# Designing a nanobody against a bacterial RES domain-containing protein

Target, a bacterial RES domain-containing protein: MPRLWRISNHADLTGRGGLRAGGRWHSRGHPVVYTTQHPAAALLEALVHLELDGSERLPRRFRLLEIEAPDALPTGSLRAASLARNWRDDEQRTRALGDAWLRAGRSALLFVPSAIVPRTRNCLLNPLHGDAARLRIVSAVRYPFDARLFR

Starting nanobody, numbered sequentially along the chain: DVQLVESGGGLVQAGGSLRLSCAASGFTFSDYIMYWGRQAPGKGREWVSGISPGENYTAYASSVKGRFTISRDNAKNTLYLQMNNLKPEDTALYYCARQNFGGIPGSGYAYWGQGTQVTVSS

Modelled complex:
């Protein structure tokens, strides 16, 4: 099981942000945690989010979370090849797929294609699933950003 | 102090129904994911069900899906488990649990109630 990575101002796996706002793979009201398979991908996701919000840098409270999952943990997967060619532009469809996974409760983890980095997967965590308790935050460090990222 | 107090257990014949309650205090109940778990004699704890703070989303272990229904009343700070079509293998101590908050590495469920016994006779 690969390590999972997230940049967040909350060093927990509660998914409370999903309760207040929807995302690409879930409707508002779903508790969900978005993670990546590499810390560089987590940085790119964070930078894209800041650009959309008009922010010029990450807040000082943001941390890089390293998350460990057991090797035998059951997971789900949505493959890019099974999605329509325009899936990046069709958030209604990707939301419906993620919402269906959340309602079904079949796994605590779902691997999905990244909309930002080709040939790369992100991972959603369903905190409602009992296997979520088997995940651990193994480090939560202040993210030291190179100033050139914010020119 | 966080307190979770379960009730509603008892002896029931196979095929019967019970409704469990969990009274919560010491925290803002409506902010938390809540869970039911159970522990059969001589076995480890088993997750049974979870529910979102807004009640709209639920998850169930495969062994109980279709038979058990989790619900909550945020105005009463109470979590419920409706158990239908009970089987002898459902015999266990049932407990509620609150999702752990607060960024402690390695954290999982933080708080458990004392439990209520459910015994299903054949």
């Amino acid at each position: 099981m690969p390590r999972l990575w997230r940049i967040s101002n909350h060093a927990d796996l509660t998914g409370r942000g999903g309760l207040r706002a929807g995302g690409r793979w879930h409707s508002r009201g779903h508790p969900v945690v978005y993670t990546t398979q590499h810390p560089a991908a987590a940085l790119l996701e964070a930078l894209v989010h800041l650009e959309l919000d008009g922010s010029e840098r990450l807040p000082r409270r943001f941390r890089l979370l390293e998350i460990e999952a057991p090797d035998a943990l059951p997971t789900g997967s949505l493959r890019a090849a099974s999605l329509a060619r325009n899936w990046r532009d069709d958030e209604q469809r990707t939301r419906a797929l993620g919402d269906a996974w959340l309602r079904a409760g079949r796994s605590a983890l779902l691997f999905v294609p990244s909309a930002i980095v080709p040939r790369t997967r992100n991972c959603l965590l369903n905190p409602l699933h009992g296997d979520a308790a088997r995940l651990r935050i193994v480090s939560a460090v202040r993210y030291p950003f190179d100033a050139r990222l914010f020119r | 102090d966080v307190q979770l107090v379960e009730s509603g257990g008892g002896l029931v014949q196979a095929g019967g129904s019970l409704r469990l309650s969990c009274a919560a205090s010491g925290f803002t109940f409506s902010d938390y994911i809540m869970y039911w778990g159970r522990q059969a004699p001589g076995k480890g704890r088993e997750w049974v069900s979870g529910i979102s703070p807004g009640e709209n989303y639920t998850a169930y272990a495969s062994s109980v899906k279709g038979r058990f229904t989790i619900s909550r009343d945020n105005a009463k700070n109470t979590l419920y488990l409706q158990m239908n079509n009970l089987k002898p293998e459902d015999t266990a101590l049932y407990y509620c649990a609150r999702q752990n908050f607060g960024g402690i590495p390695g954290s999982g469920y933080a708080y458990w109630g004392q439990g209520t016994q459910v015994t299903v006779s054949s």

Every structure and binding outcome here comes from a computed prediction, not a measurement.

## Mutant 1

How does I33L/G50D/Y57F affect the nanobody's recognition of the target?

Result: Predicted recognition suffers greatly, so the starting nanobody remains the working design.

Binder I33 normally rests against target P31, P127 and L128, and binder Y57 against target G29, H30 and R103. Binder G50 grazes target L128, where an aspartate may bury a charge beside a hydrophobic side chain. The mutant cannot be placed reliably, so this is only an inference.

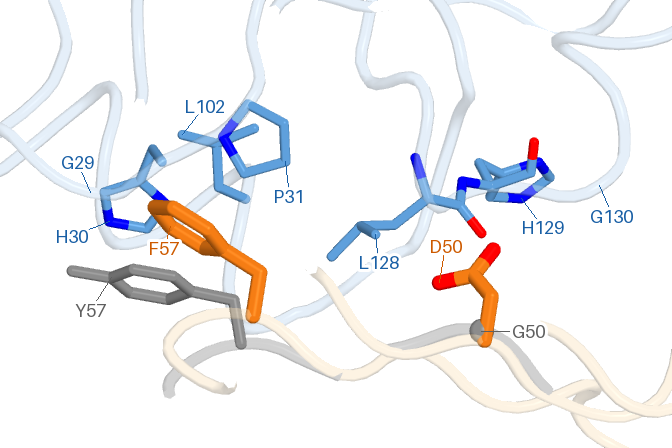
Y57F and G50D laid onto the earlier pose, with old side chains in gray, new ones in orange and target residues, including H30 and L128, in blue. In every panel, a dashed line is a polar contact in that particular model; a bond that most other predictions lack is treated as absent in the text.

## Mutant 2

Is G50D/S52E/P53A predicted to improve on the working design?

Result: No, it is a large step backward.

In the binder's CDR2, S52 fits against target P31 and L128, while P53 meets target L19. Adding two carboxylates to this nonpolar neighborhood is probably costly, and losing proline may loosen the loop. No dependable pose emerges to test either idea.

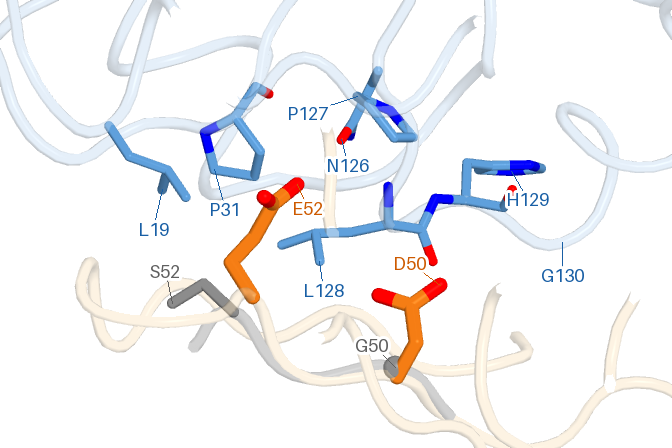
S52E and G50D laid onto the earlier pose, near target L19, P31 and L128.

## Mutant 3

Which bin fits Y35H/S52K/T58L: stronger binder, weaker binder or no change?

Result: A much weaker predicted binder.

Binder Y35 hydrogen-bonds to the backbone of target P127 and leans on L128, which binder T58 only brushes. Histidine may be too short to keep that bond, and lysine may crowd the space held by binder S52. The mutant's own contacts are uncertain.

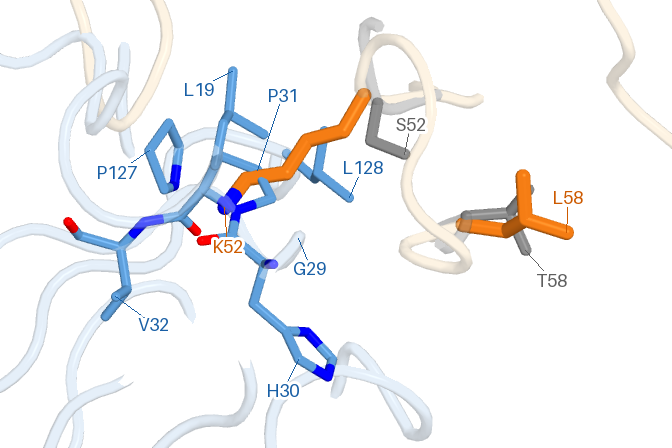
S52K and T58L laid onto the earlier pose, near target H30, P31 and L128.

## Mutant 4

Is binding lost with Y35L/T58I/G106E?

Result: Yes, predicted binding declines sharply.

Leucine cannot supply the side-chain hydrogen bond of binder Y35. In CDR3, G106 makes a backbone hydrogen bond with target I137, possibly using a conformation that glutamate adopts less easily. Without a trustworthy pose, these explanations remain tentative.

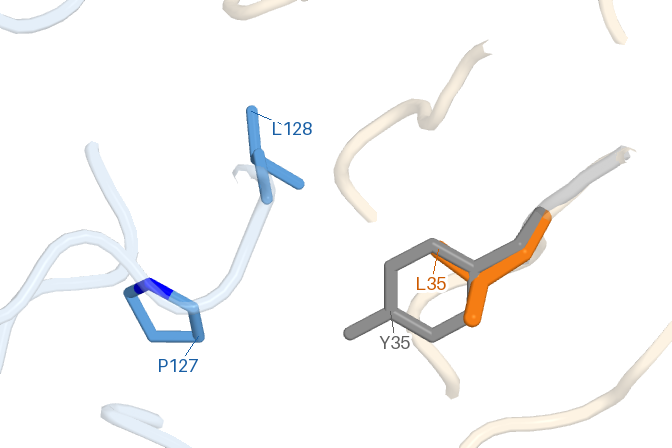
Y35L laid onto the earlier pose, beside target P127 and L128.

## Mutant 5

Is binding worse or better with G50L/A59S/P105E?

Result: Predicted binding is far worse.

Binder A59 sits against target L128, with binder G50 close by, while binder P105 skims target I137. Extra bulk at 50 and polarity at 59 could both spoil the fit around the target leucine, although the mutant has no reliable placement to confirm this.

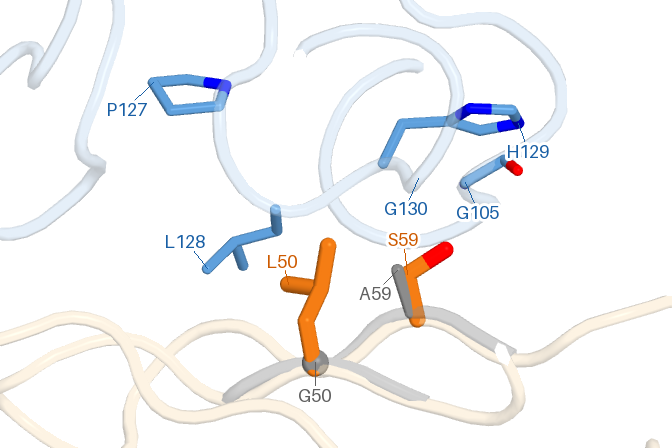
A59S and G50L laid onto the earlier pose, near target P127, L128 and H129.

## Mutant 6

What does F101L/I104G/P105Y do to recognition of the target?

Result: Predicted recognition improves, and this mutant becomes the working design.

Binder F101 lies against target T14 and R16, whereas the smaller L101 only brushes target A11, D12 and T14. Binder position 104 has no steady contact before or after. Binder Y105 keeps the proline's faint contact with target I137 and also grazes R136. These light contacts do not explain the gain.

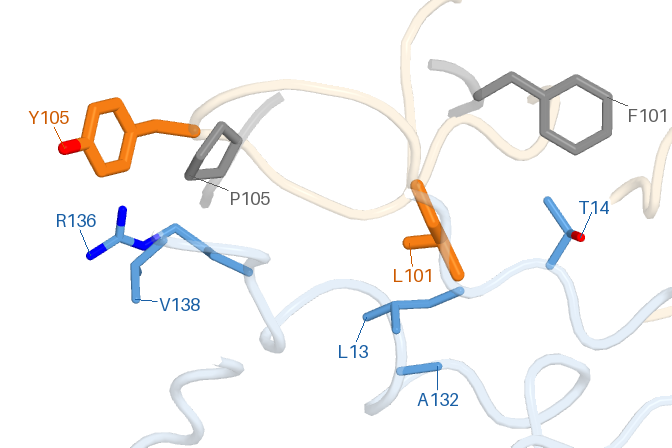
F101L and P105Y near target L13, T14, R136 and V138, with the old binder laid onto the new pose.

## Mutant 7

Is Y32A/S107D/Y109W expected to be an improvement on the working design?

Result: No, it is a step backward.

Where binder Y109 only grazes target G130, tryptophan hydrogen-bonds to that residue's backbone and rests on A133. However, binder positions 32 and 107 lose their light contacts with target R16 and A133, respectively. Binder Q99 also trades contact with target T14 for a hydrogen bond to the P127 backbone. New hydrogen bonds evidently do not guarantee a better prediction.

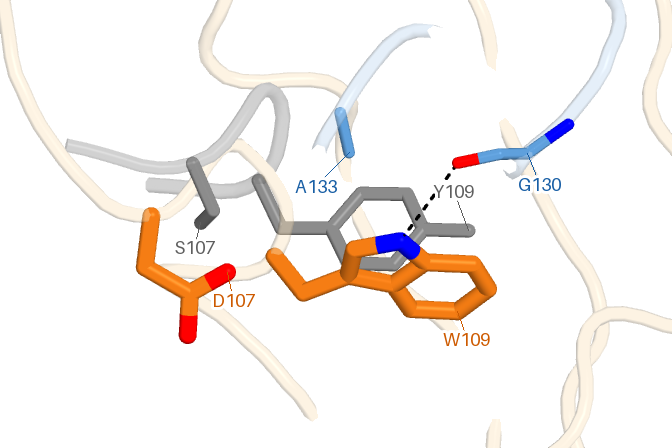
Y109W and S107D beside target G130 and A133.

## Mutant 8

Does I51L/Q99P/G108R count as a stronger binder, a weaker binder or no change?

Result: A much stronger predicted binder, carried forward as the working design.

The substituted residues touch little. Binder position 51 still grazes target L128, and position 108 loses its faint contact with target A133. Binder P99 brushes A133, replacing the glutamine's contact with target T14.

The pose, however, shifts. Binder Y35 gains a hydrogen bond to the target H129 backbone and contact with G130, and binder L101 forms a backbone hydrogen bond with target L13. Binder I33 leaves target P31, and binder P53 leaves target L19. Proline may restrict CDR3 to a favorable shape, but its effect is not isolated.

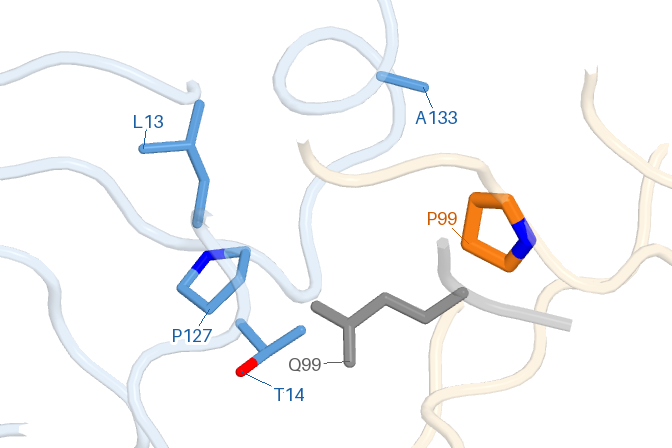
Q99P with target L13, T14, P127 and A133.

## Mutant 9

Does Y57L/A59F/N100W cost the nanobody binding?

Result: Yes, modelled binding falls steeply.

The mutant removes the binder's Y57 ring from target G29 and H30. It also puts large rings at binder 59, against target L128, and binder 100, near target A133. Crowding is plausible, but the resulting pose is too uncertain to show it.

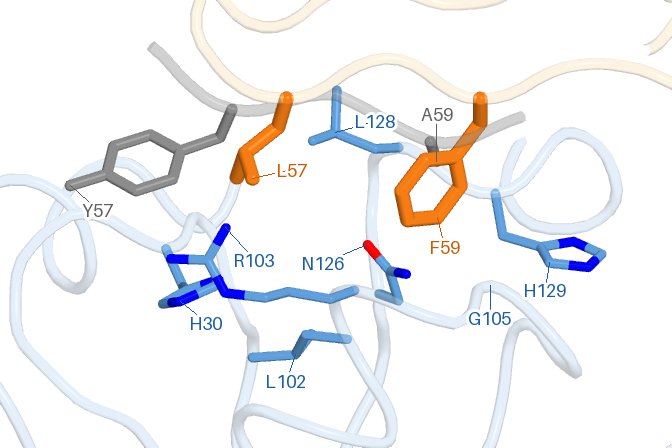
A59F and Y57L near target H30, R103 and L128.

## Mutant 10

Is binding to the target worse or better with D31N/Y35F/A59F?

Result: Computed binding is much worse.

Binder D31 hydrogen-bonds to target R16 through its backbone, which asparagine could also do. Phenylalanine at 35, though, lacks the hydroxyl that reaches the backbone of target P127 and H129, and A59F again adds bulk beside target L128. No reliable pose is available to distinguish these effects.

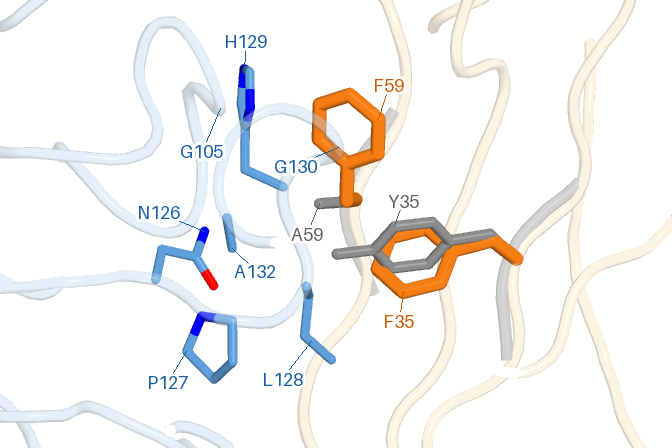
Y35F and A59F laid onto the earlier pose, near target P127, L128 and H129.

## Mutant 11

How does recognition respond to I33N/S52Y/T58L?

Result: Predicted recognition suffers badly.

Binder I33 now rests against target T14, P127 and L128, a largely nonpolar patch that probably suits asparagine poorly. Tyrosine may be too large to replace binder S52 beside target P31 and L128, while binder T58 has little contact to lose. The mutant's placement is unresolved.

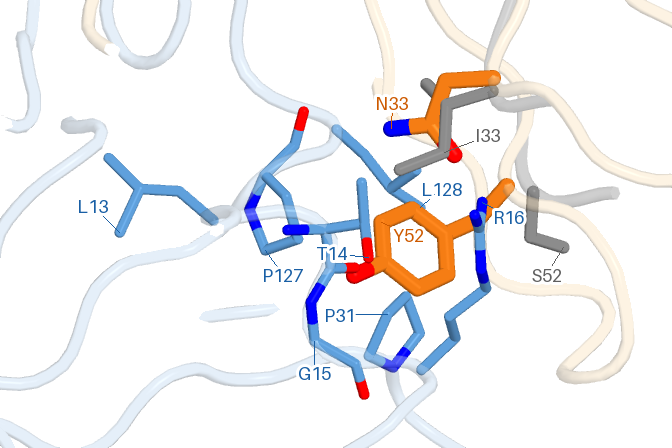
S52Y and I33N laid onto the earlier pose, near target T14, P31, P127 and L128.

## Mutant 12

Does the prediction put S52I/Y57N/G103N ahead of the working design?

Result: No, it falls far behind.

Binder I52 keeps target P31 and L128 and adds L19. Binder N57 hydrogen-bonds to the target G29 backbone and meets L128 but gives up H30, while binder N103 loses a faint contact with target A11. Elsewhere, binder I33 leaves target P127 and L128, and binder L101 leaves target T14. The local gains seem to come at the expense of the wider fit.

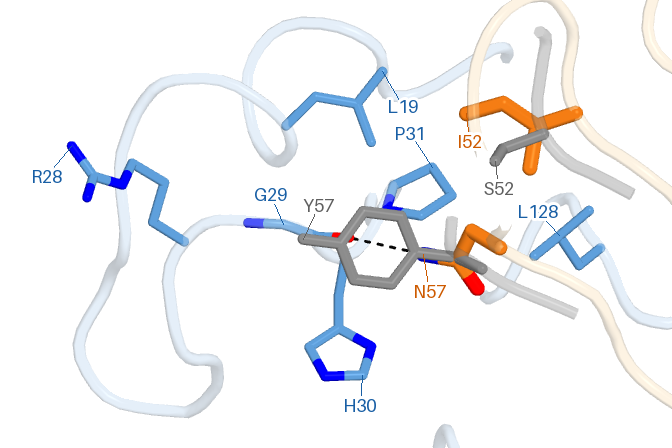
Y57N and S52I near target L19, G29, H30, P31 and L128.

## Mutant 13

Where does Y35V/L101V/Y105L belong: stronger, weaker or unchanged?

Result: Far weaker in predicted binding.

All three positions are well engaged in the working design. Binder Y35 holds the target's P127–G130 loop, and binder L101 nestles among target L13, T14, A132 and A133. Binder Y105 lies along target I137–A140, hydrogen-bonding to the S139 backbone. The smaller replacements probably sacrifice both reach and hydrogen bonding, and they yield no dependable pose.

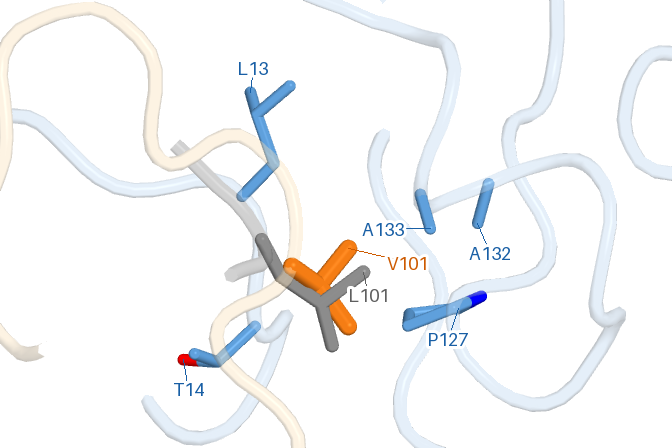
L101V among target L13, T14, A132 and A133.

## Mutant 14

Is any binding lost with Y35F/L51M/Y105W?

Result: Yes, predicted binding declines.

Binder F35 stays against target L128 and G130 but loses the hydrogen bonds to P127 and H129. Binder W105 retains only A140 of the target strand, and binder M51 grazes target L128 as leucine does. Aromatic rings alone seem not to replace the tyrosines, although neither substitution is tested separately.

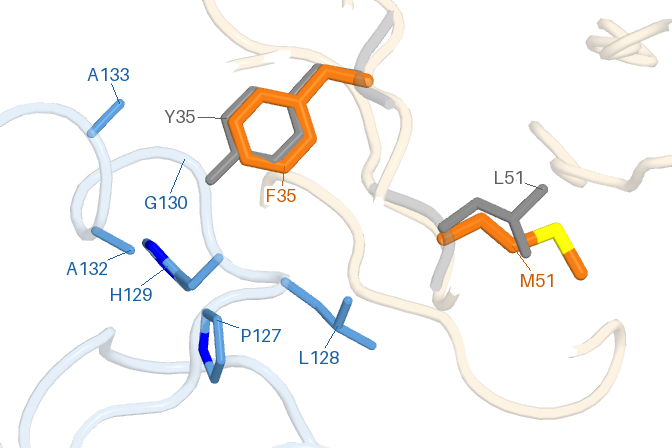
Y35F and L51M near target P127, L128, H129 and G130.

## Mutant 15

With P99R/Y105R/R108A, is binding worse or better?

Result: Modelled binding is far worse.

Binder R99 contacts target A132 and hydrogen-bonds to its backbone, and binder A108 brushes target A133. But binder R105 only skims target I137 and V138, and binder L101 loses target L13 and A132, including its backbone bond. Disturbing the seating of CDR3 appears to outweigh the new contacts.

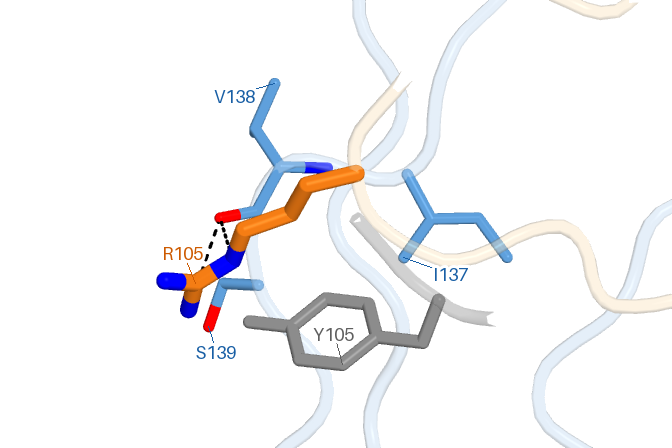
Y105R beside target I137, V138 and S139, with the old binder laid onto the new pose.

## Mutant 16

What is the effect of L101F/Y105P/S107G on recognition?

Result: Predicted recognition suffers.

Positions 101 and 105 revert to their starting residues. Binder F101 contacts target L13, T14, P127 and A132 but lacks the backbone bond to L13, and binder P105 leaves the target strand. Binder position 107 still has no steady contact. Binder I33 regains target P31, apparently too little to compensate.

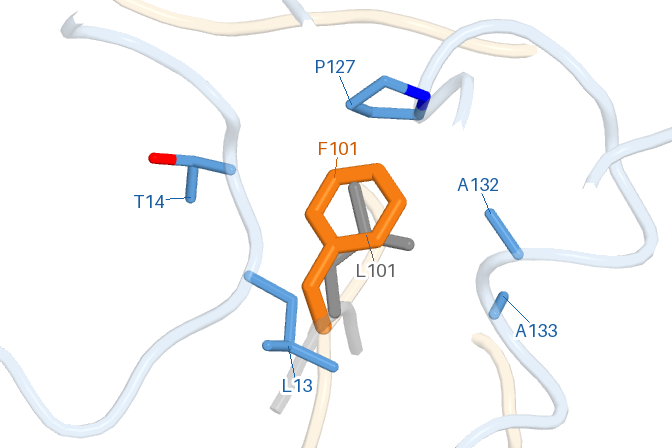
L101F among target L13, T14, P127 and A132.

## Mutant 17

Is D31Q/I33Y/Y105H a predicted improvement on the working design?

Result: No, it is a long step backward.

Binder Y33 keeps the isoleucine's contacts and adds a hydrogen bond to the target T14 backbone. However, binder Q31 loses target R16, binder H105 loses the target strand, and binder S52 leaves target L128. Binder Y57 exchanges contact with target H30 for a bond to the G29 backbone. The losses appear to dominate.

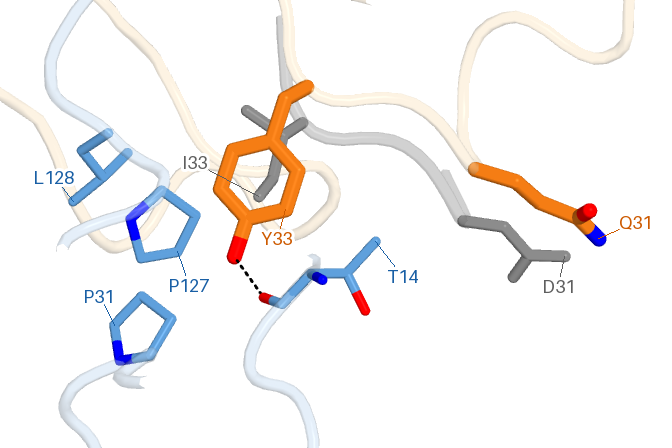
I33Y and D31Q near target T14, P31, P127 and L128.

## The final design

Mutant 8 is the best overall, with far better predicted binding than the start. It combines F101L/I104G/P105Y with I51L/Q99P/G108R, and its interface is modelled with confidence.

Final sequence: DVQLVESGGGLVQAGGSLRLSCAASGFTFSDYIMYWGRQAPGKGREWVSGLSPGENYTAYASSVKGRFTISRDNAKNTLYLQMNNLKPEDTALYYCARPNLGGGYGSRYAYWGQGTQVTVSS

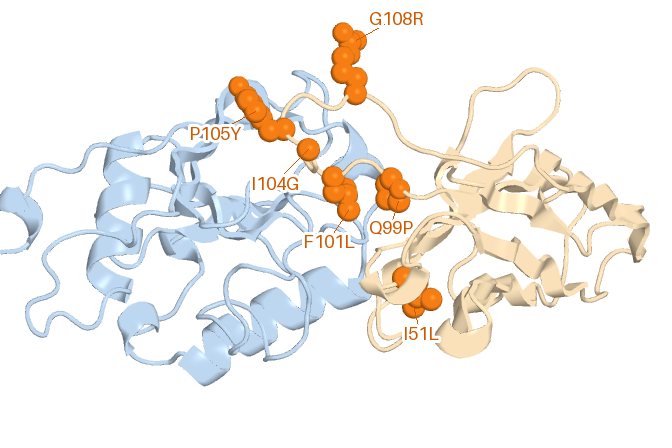
The whole final complex, with the target in pale blue, the binder in pale orange and side chains that differ from the start as orange spheres.

## What this target wants

The predictions favor a close fit around the target's P127–G130 loop. On the binder, that means hydrophobic I33, aromatic W47 and a tyrosine at 35 whose hydroxyl reaches the target backbone, with small residues at 50, 52 and 59 leaving room for target L128. Around this core, binder Y57 covers target G29 and H30, binder K65 bonds to the backbone of target R103 and A104, and the backbone of binder D31 bonds to target R16.

In CDR3, they favor leucine at 101, with its backbone paired to target L13, and tyrosine at 105 along target I137–A140. Proline at 99 may help shape the loop. Because substitutions come in groups, each individual preference is an inference.

The predictions argue against adding bulk or charge around target L128, replacing binder Y35 or Y105, and accepting a new hydrogen bond at the cost of established contacts elsewhere.